Mutational analysis of a minibinder against VapC

The target was the bacterial ribonuclease VapC.

Target sequence: MMLTFFDTNVLVYLFDTDSPEKANRARAVFGEAVEEGRFVISTQVLQEFFVTVTRKLAVPLSVVDAEEAVRGFAELSVTPVDVPQVLAAIGRSRTMQISFWDALIIEAALSVGATRLLTEDLQHGCRFDGLRIENPFL

Starting binder sequence: GKEEEFKKLKAEFEELKRQLAEASKKGDKEKKQLLKGMLIRAYIAKVVFANNFDPSEDEPLAEEIEAALEKARKALKAIYASN

Structure prediction before any mutation:
């Protein structure tokens, strides 16, 4: 099964009103992944998503809508972040000189065997073992 | 316009609810899971529409949108609880 792991920034674009082209693109890739049963995220993504959409968007979501979006994502495939992932991410962030938080996203994606990681924040086309980084907005 | 676009979003959500109810009657677990994902996507489309809608443009439509969101949230909670 070819799983697509979604980074927080792509999920946030689903709700962004200031970047309509990116929002439309995010909705398209999200829709495809859901329809094919390929969508996966981690509990880190849920945590970051909630804070971002309620506090940082130009037009924030209400807490009620954000909570329900989190409930919806939780009915799809969500992997919990665990201690082995944290330790692996510490090492990866140091060796690859990326943020700890980005490294933790990568480790969660690897842990579930995802083949694609959709994100705006990492270099498009990079590979980490069997995981390909893809920026859907390019 | 915007009222017609929102009616389409409402109709899409309601049709998916109907299909999910049918799949549930048949005990089709794979189709239930797929339709649940589609319902979540349809809910997100409603939220996005609402966030892009300026309520001062049409206060009655703004009230209709909020009511539809509340109804959709209640339906989703019931669907999740029936797993």
């Amino acid at each position: 099964m070819m799983l697509t792991f979604f980074d927080t920034n792509v999920l946030v674009y689903l709700f962004d009103t200031d970047s309509p082209e990116k929002a439309n693109r995010a909705r398209a890739v999200f829709g495809e992944a859901v329809e094919e049963g390929r969508f996966v995220i981690s509990t880190q993504v849920l945590q970051e998503f909630f804070v971002t959409v309620t506090r940082k968007l130009a037009v924030p979501l209400s807490v009620v809508d954000a909570e329900e979006a989190v409930r919806g994502f939780a009915e799809l495939s969500v992997t919990p972040v665990d201690v082995p992932q944290v330790l692996a991410a510490i090492g990866r962030s140091r060796t690859m000189q990326i943020s700890f938080w980005d490294a933790l996203i990568i480790e969660a994606a690897l842990s579930v065997g995802a083949t694609r990681l959709l994100t705006e924040d990492l270099q498009h086309g990079c590979r980490f073992d069997g995981l390909r980084i893809e920026n859907p907005f390019l | 316009g915007k009222e017609e676009e929102f009616k389409k979003l409402k109709a899409e959500f309601e049709e998916l609810k109907r299909q999910l109810a049918e799949a549930s009657k048949k005990g089709d677990k794979e189709k239930k899971q797929l339709l649940k994902g589609m319902l979540i996507r349809a809910y997100i489309a409603k939220v996005v529409f609402a966030n892009n809608f300026d309520p001062s443009e049409d206060e009655p439509l703004a009230e209709e949108i909020e009511a539809a969101l509340e109804k959709a949230r209640k339906a989703l909670k019931a669907i999740y609880a029936s797993n």

All structures and changes in binding were computed, not measured.

1. The starting binder, the first reference, received I to L at position 40, Y to F at 43 and Y to E at 80. In helix 2, I40 had contacted target G72 and L76, and Y43 had hydrogen-bonded to target D65. In helix 3, Y80 had lain against target R71, G72 and E75. Introducing these mutations gave much tighter predicted binding, and the design became the reference. L40 reached target F30 and F73, F43 lost the hydrogen bond but stayed against target E68, and E80 formed a salt bridge with target R71. Better hydrophobic burial and charge pairing may both have contributed.

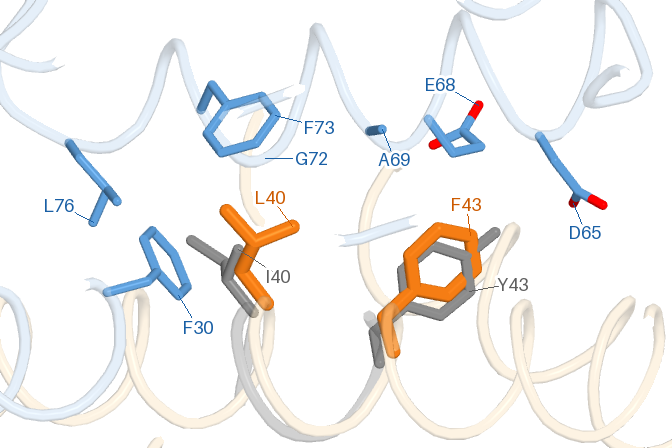
I40L and Y43F near target F30, D65 and F73, with old side chains gray, new ones orange and target residues blue. Each close-up shows one of several predicted models, with close polar atoms joined by dashes; the description keeps to bonds found in a majority of the models.

2. This design combined L to W at position 34, I to F at 44, V to A at 48 and K to E at 77. L34 had touched target E35, I44 and V48 target F15, and K77 the like-charged target R71. The computed verdict was greatly reduced binding. No reliable pose emerged, though crowding at 44 and lost packing at 48 were plausible causes.

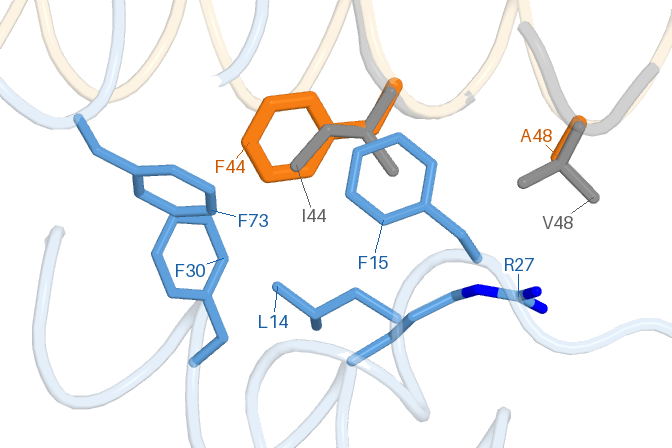
I44F and V48A, overlaid on the reference pose, near target L14, F15 and F30.

3. V to A at position 48 and K to E at 77 recurred, with L to A at 34 and F to I at 43, where the ring had contacted target E68. Modeling suggested that the binder lost much of its affinity. It again could not be placed with confidence; three smaller side chains may have left too little hydrophobic contact.

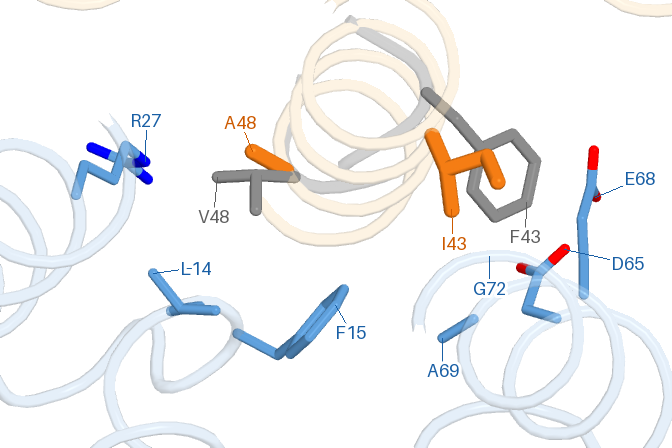
F43I and V48A near target F15 and E68.

4. The mutations were K to A at position 10, R to E at 41, E to K at 80 and N to Q at 83. K10 had no lasting contact, R41 and E80 had formed salt bridges with target E35 and R71, and N83 had hydrogen-bonded to target E75. With these changes, predicted binding was much looser. All three polar links disappeared, and the two charge reversals probably replaced attraction with repulsion.

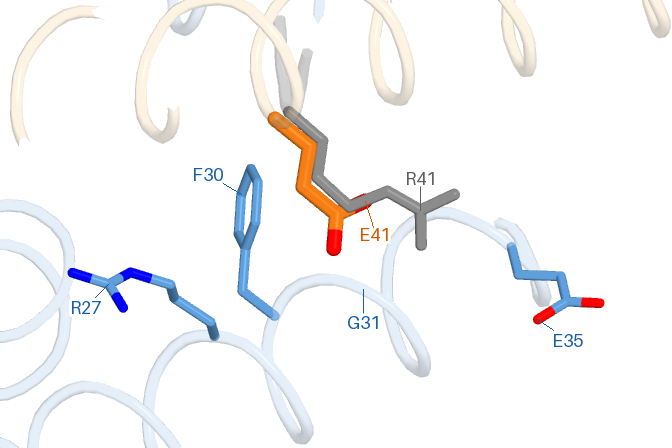
R41E near target F30, G31 and E35.

5. This design carried M to D at position 38, R to I at 41, K to E at 77 and I to L at 79. M38 had grazed target V34, while R41, K77 and I79 had met target E35, R71 and E75, respectively. The prediction was sharply reduced binding. I41 retained only target F30, D38 and L79 made no stable contact, and E77 sat near target E68. A lost salt bridge and added negative charge likely suited this acidic surface poorly.

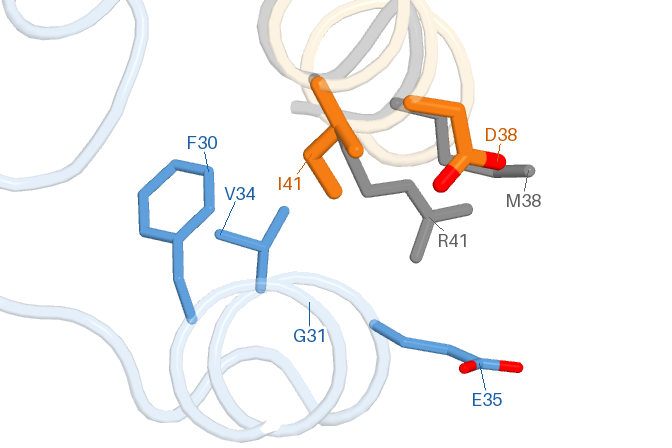
R41I and M38D near target F30, V34 and E35.

6. K to E at position 36 and R to M at 73 were combined with L to Y at 76 and N to S at 83. K36 and R73 had formed salt bridges with target E75 and D65, L76 had brushed target E68 and R71, and N83 had bonded to target E75. Modeling indicated a large loss of affinity. No dependable pose was found, possibly because two acidic target residues had lost their partners.

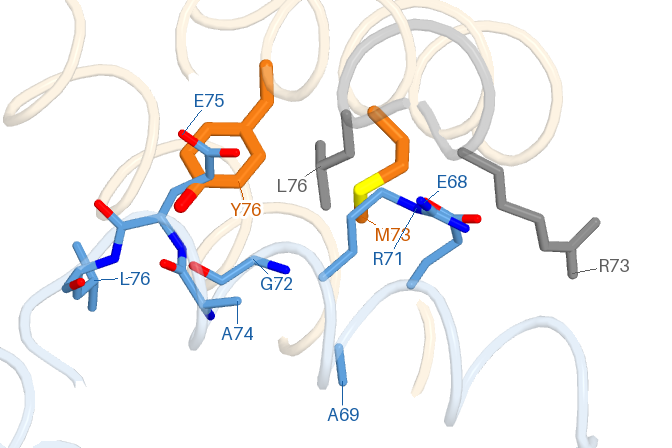
R73M and L76Y, overlaid on the reference pose, near target E68, R71 and E75.

7. The sole mutation was K to W at position 77, where the lysine had rested against target R71 despite their shared charge. Its introduction gave far looser predicted binding. W77 still touched target R71, so the contacts did not explain the loss.

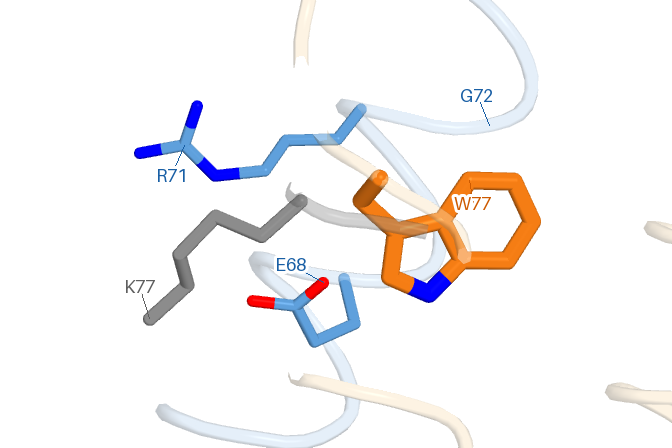
K77W near target E68, R71 and G72.

8. F to P at position 53 replaced a loop residue with no persistent target contact. The computed verdict was improved binding, and the design became the reference. P53 only grazed target T17, but binder K17 gained a salt bridge with target E68 and M38 settled against target V34, while a few other contacts lapsed. Proline restricts the backbone and may have helped by stiffening the loop between helices 2 and 3.

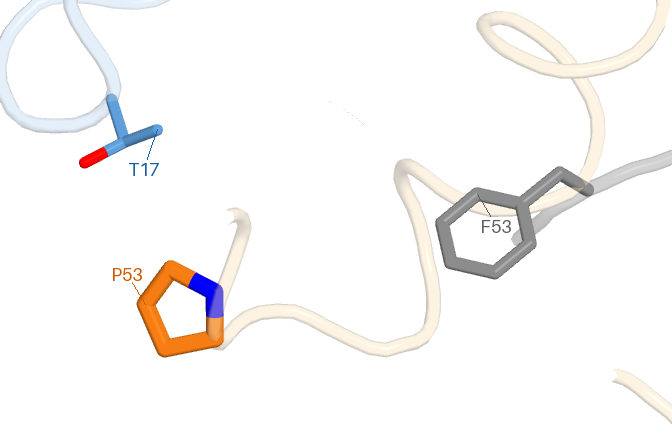
F53P near target T17, with the earlier binder overlaid on the new pose.

9. L to A at position 35, L to F at 39 and N to Q at 83 altered residues that had no regular target contact in this reference. Modeling suggested that the binder retained its affinity, and the reference stood. The new residues also stayed clear of the target. Binder R41 lost its salt bridge with target E35, perhaps offset by new contacts from binder Q33 to target E75 and L76.

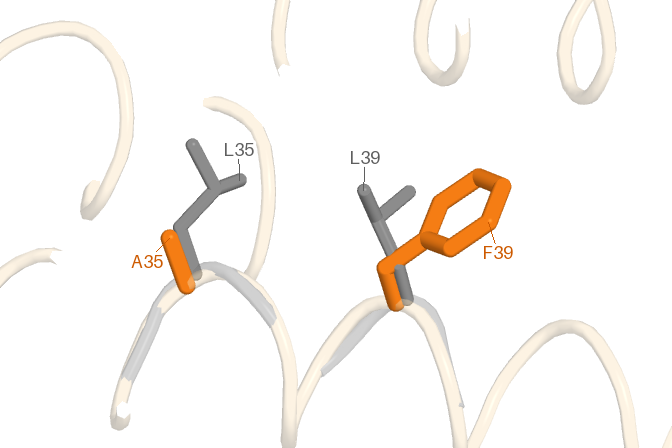
L35A and L39F, with no target residue close enough to draw.

10. S to D at position 56 changed a helix 3 residue lying clear of the target. Predicted binding became looser. D56 made no lasting contact either, leaving the decline unexplained at the interface.

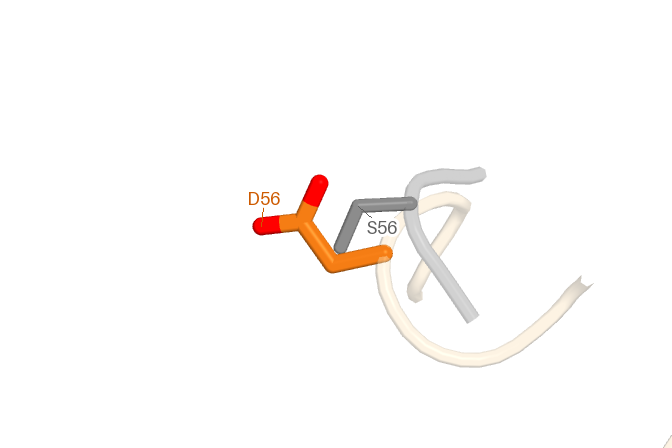
S56D, with no target residue close enough to draw.

11. R to I at position 41 was combined with N to D at 52 and the reversion P to F at 53. R41 had paired with target E35, and both loop residues had brushed target T17. The verdict from modeling was greatly reduced binding. I41 kept only target F30, both loop residues lost contact, and binder K17 parted from target E68. Losing the arginine and the favorable proline probably outweighed new contacts elsewhere.

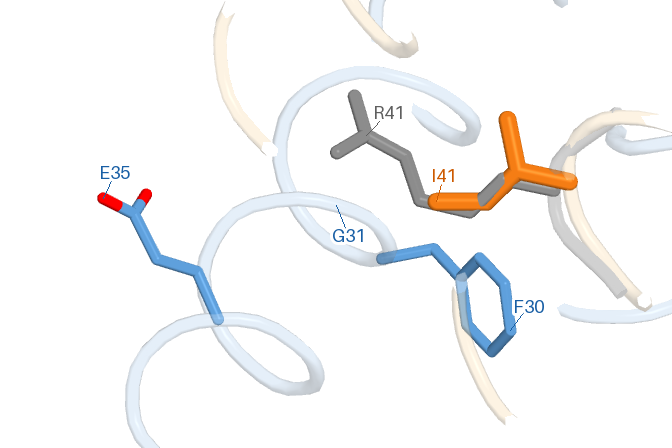
R41I near target F30, G31 and E35.

12. The mutations were F to S at position 13, Q to K at 33, L to M at 40 and E to R at 64. F13 and Q33 had marginal contacts, L40 had lain against target F30, G72 and F73, and E64 had formed a salt bridge with target R27. Modeling suggested a steep fall in affinity. M40 preserved the leucine's contacts, but S13 disengaged, K33 moved to target G37 and R64 bonded to target N24. The broken charge pair was one likely cause.

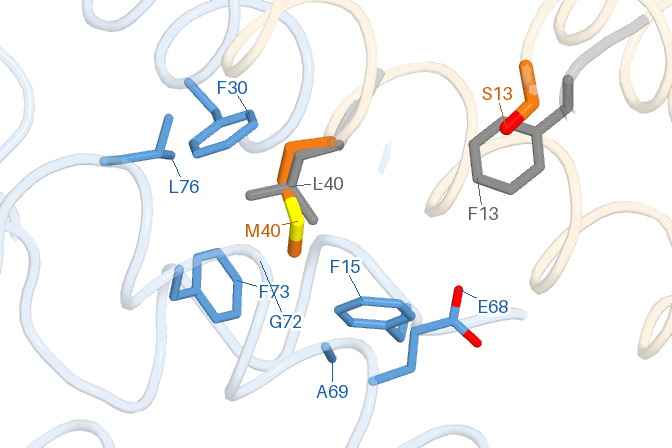
L40M and F13S near target F30, E68 and F73.

13. M to Y at position 38 replaced a side chain resting on target V34 and E35. Predicted binding held steady, and the reference was kept. Y38 hydrogen-bonded to target E35 but left V34, and binder K71 lost its packing against target E35, apparently an even exchange.

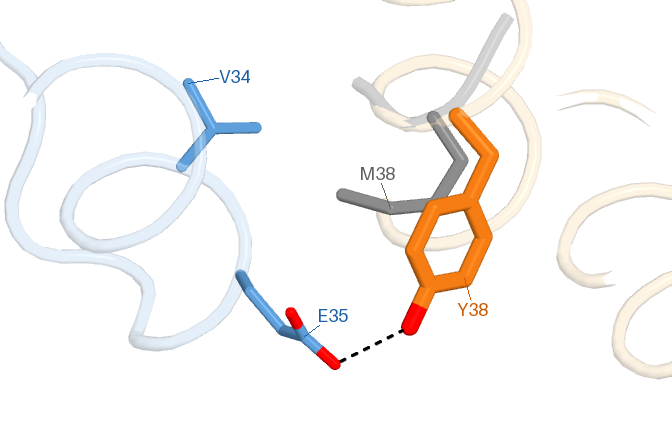
M38Y near target V34 and E35.

14. This design carried E to T at position 5, F to L at 6, Q to L at 33 and L to F at 39. Only Q33 had reached the target, lightly touching E75, L76 and S77. The computed verdict was improved binding, and the design became the reference. L33 packed against target L76, while the other three remained out of contact. This leucine pairing was a plausible source of the gain, although it was not tested alone.

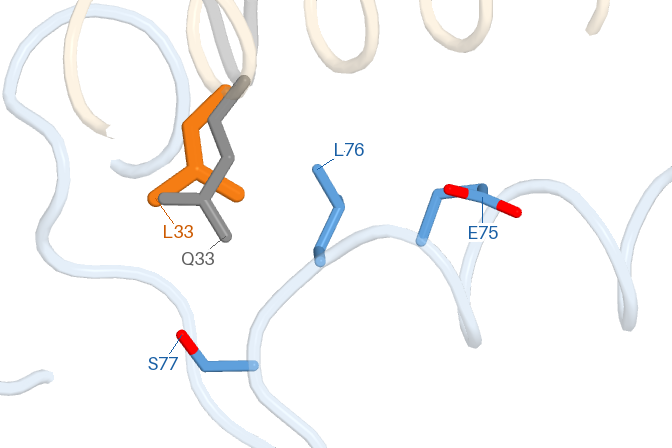
Q33L near target E75, L76 and S77.

15. R to L at position 41, I to M at 44 and V to F at 47 altered helix 2. R41 had paired with target E35, I44 had contacted target L14, F15, R27 and F30, and V47 target F15, L61 and D65. Modeling suggested that much affinity was lost. M44 kept the same partners, but L41 could not form the salt bridge and F47 lost target D65. The missing charge or the bulkier ring may have been responsible.

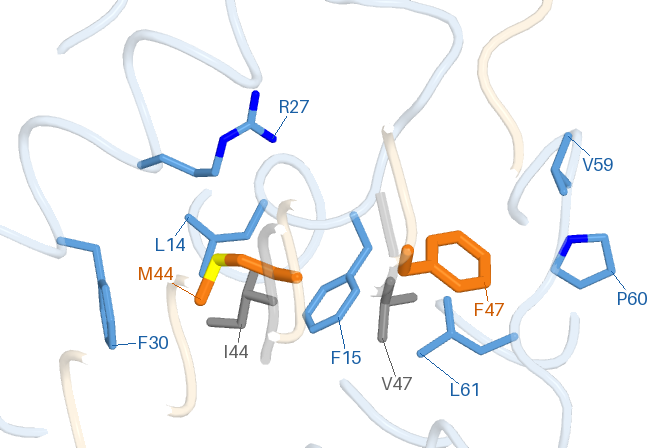
I44M and V47F near target L14, F15, F30 and L61.

16. R to Q at position 41 was joined by V to M at 48 and N to W at 52. These residues had met target E35, F15 and, faintly, T17, respectively. With the three mutations, predicted binding was far looser. M48 added target L14 and T17, and W52 reached target P20 and A23, but Q41 lacked the salt bridge and binder M38 and V47 lost contacts. The larger side chains may have displaced helix 2.

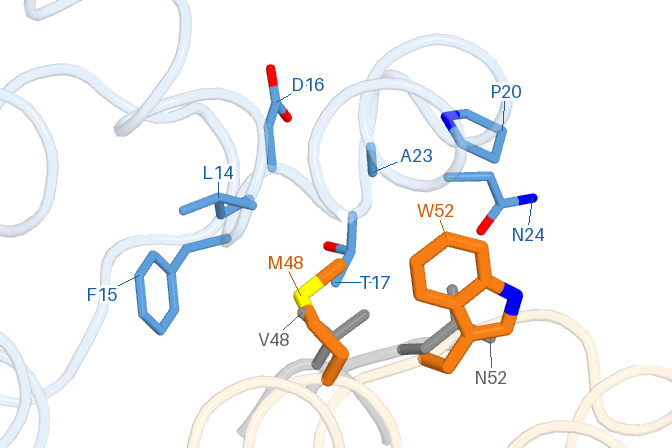
V48M and N52W near target F15, T17 and P20.

17. The mutations were G to L at position 37, L to V at 40 and I to T at 44. G37 had lain just within reach of target V34 and L76, and L40 and I44 had both packed against target F30. The prediction was severely reduced binding. No pose was trustworthy; L37 may have obstructed close approach, while the shorter V40 and polar T44 probably covered the hydrophobic patch less well.

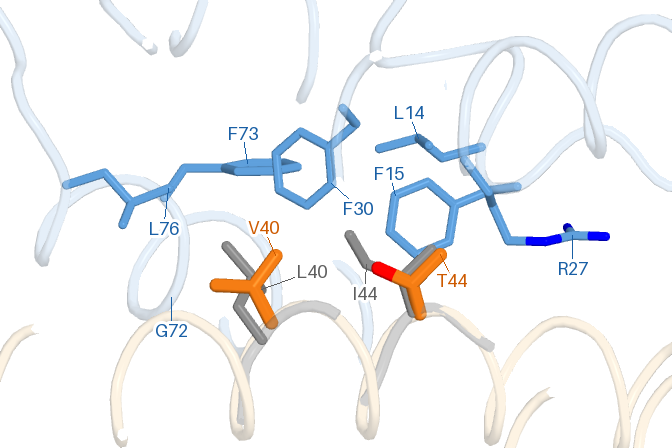
I44T and L40V near target F15, F30 and F73.

Design 14 was the best overall, carrying forward the mutations of designs 1 and 8. Its interface was modeled with confidence, and its predicted binding far exceeded that of the starting binder.

Final binder sequence: GKEETLKKLKAEFEELKRQLAEASKKGDKEKKLLLKGMFLRAFIAKVVFANNPDPSEDEPLAEEIEAALEKARKALKAIEASN

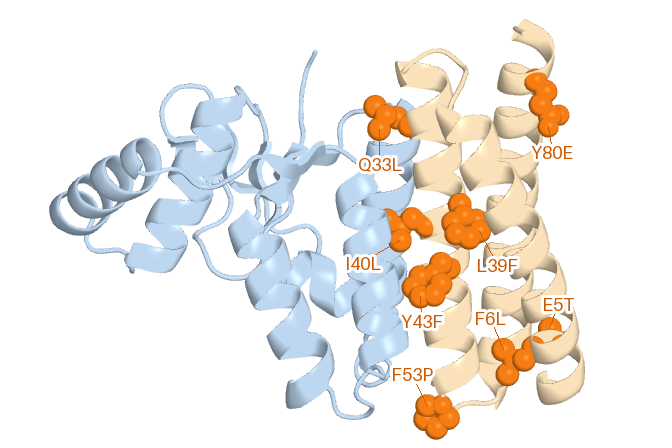
The final complex, with the target pale blue, the binder pale orange and side chains that differ from the start as orange spheres.

The predictions favored a hydrophobic face on binder helix 2, built mainly from medium-sized aliphatic residues: L40, I44, V47 and V48 over target L14, F15, F30, L61 and F73, with F43 alongside and L33 against target L76. Around it they favored complementary charges, with binder R41 and K71 at target E35, K36 at target E75, K17 at target E68 and E64 at target R27. Proline was preferred in the loop at position 53.

Every design that replaced R41, reversed a paired charge or resized residues 44, 47 or 48 had much weaker predicted binding, although those mutations always came with others. Tested singly, tryptophan at 77 and aspartate at 56 were disfavored, whereas tyrosine at 38 was tolerated.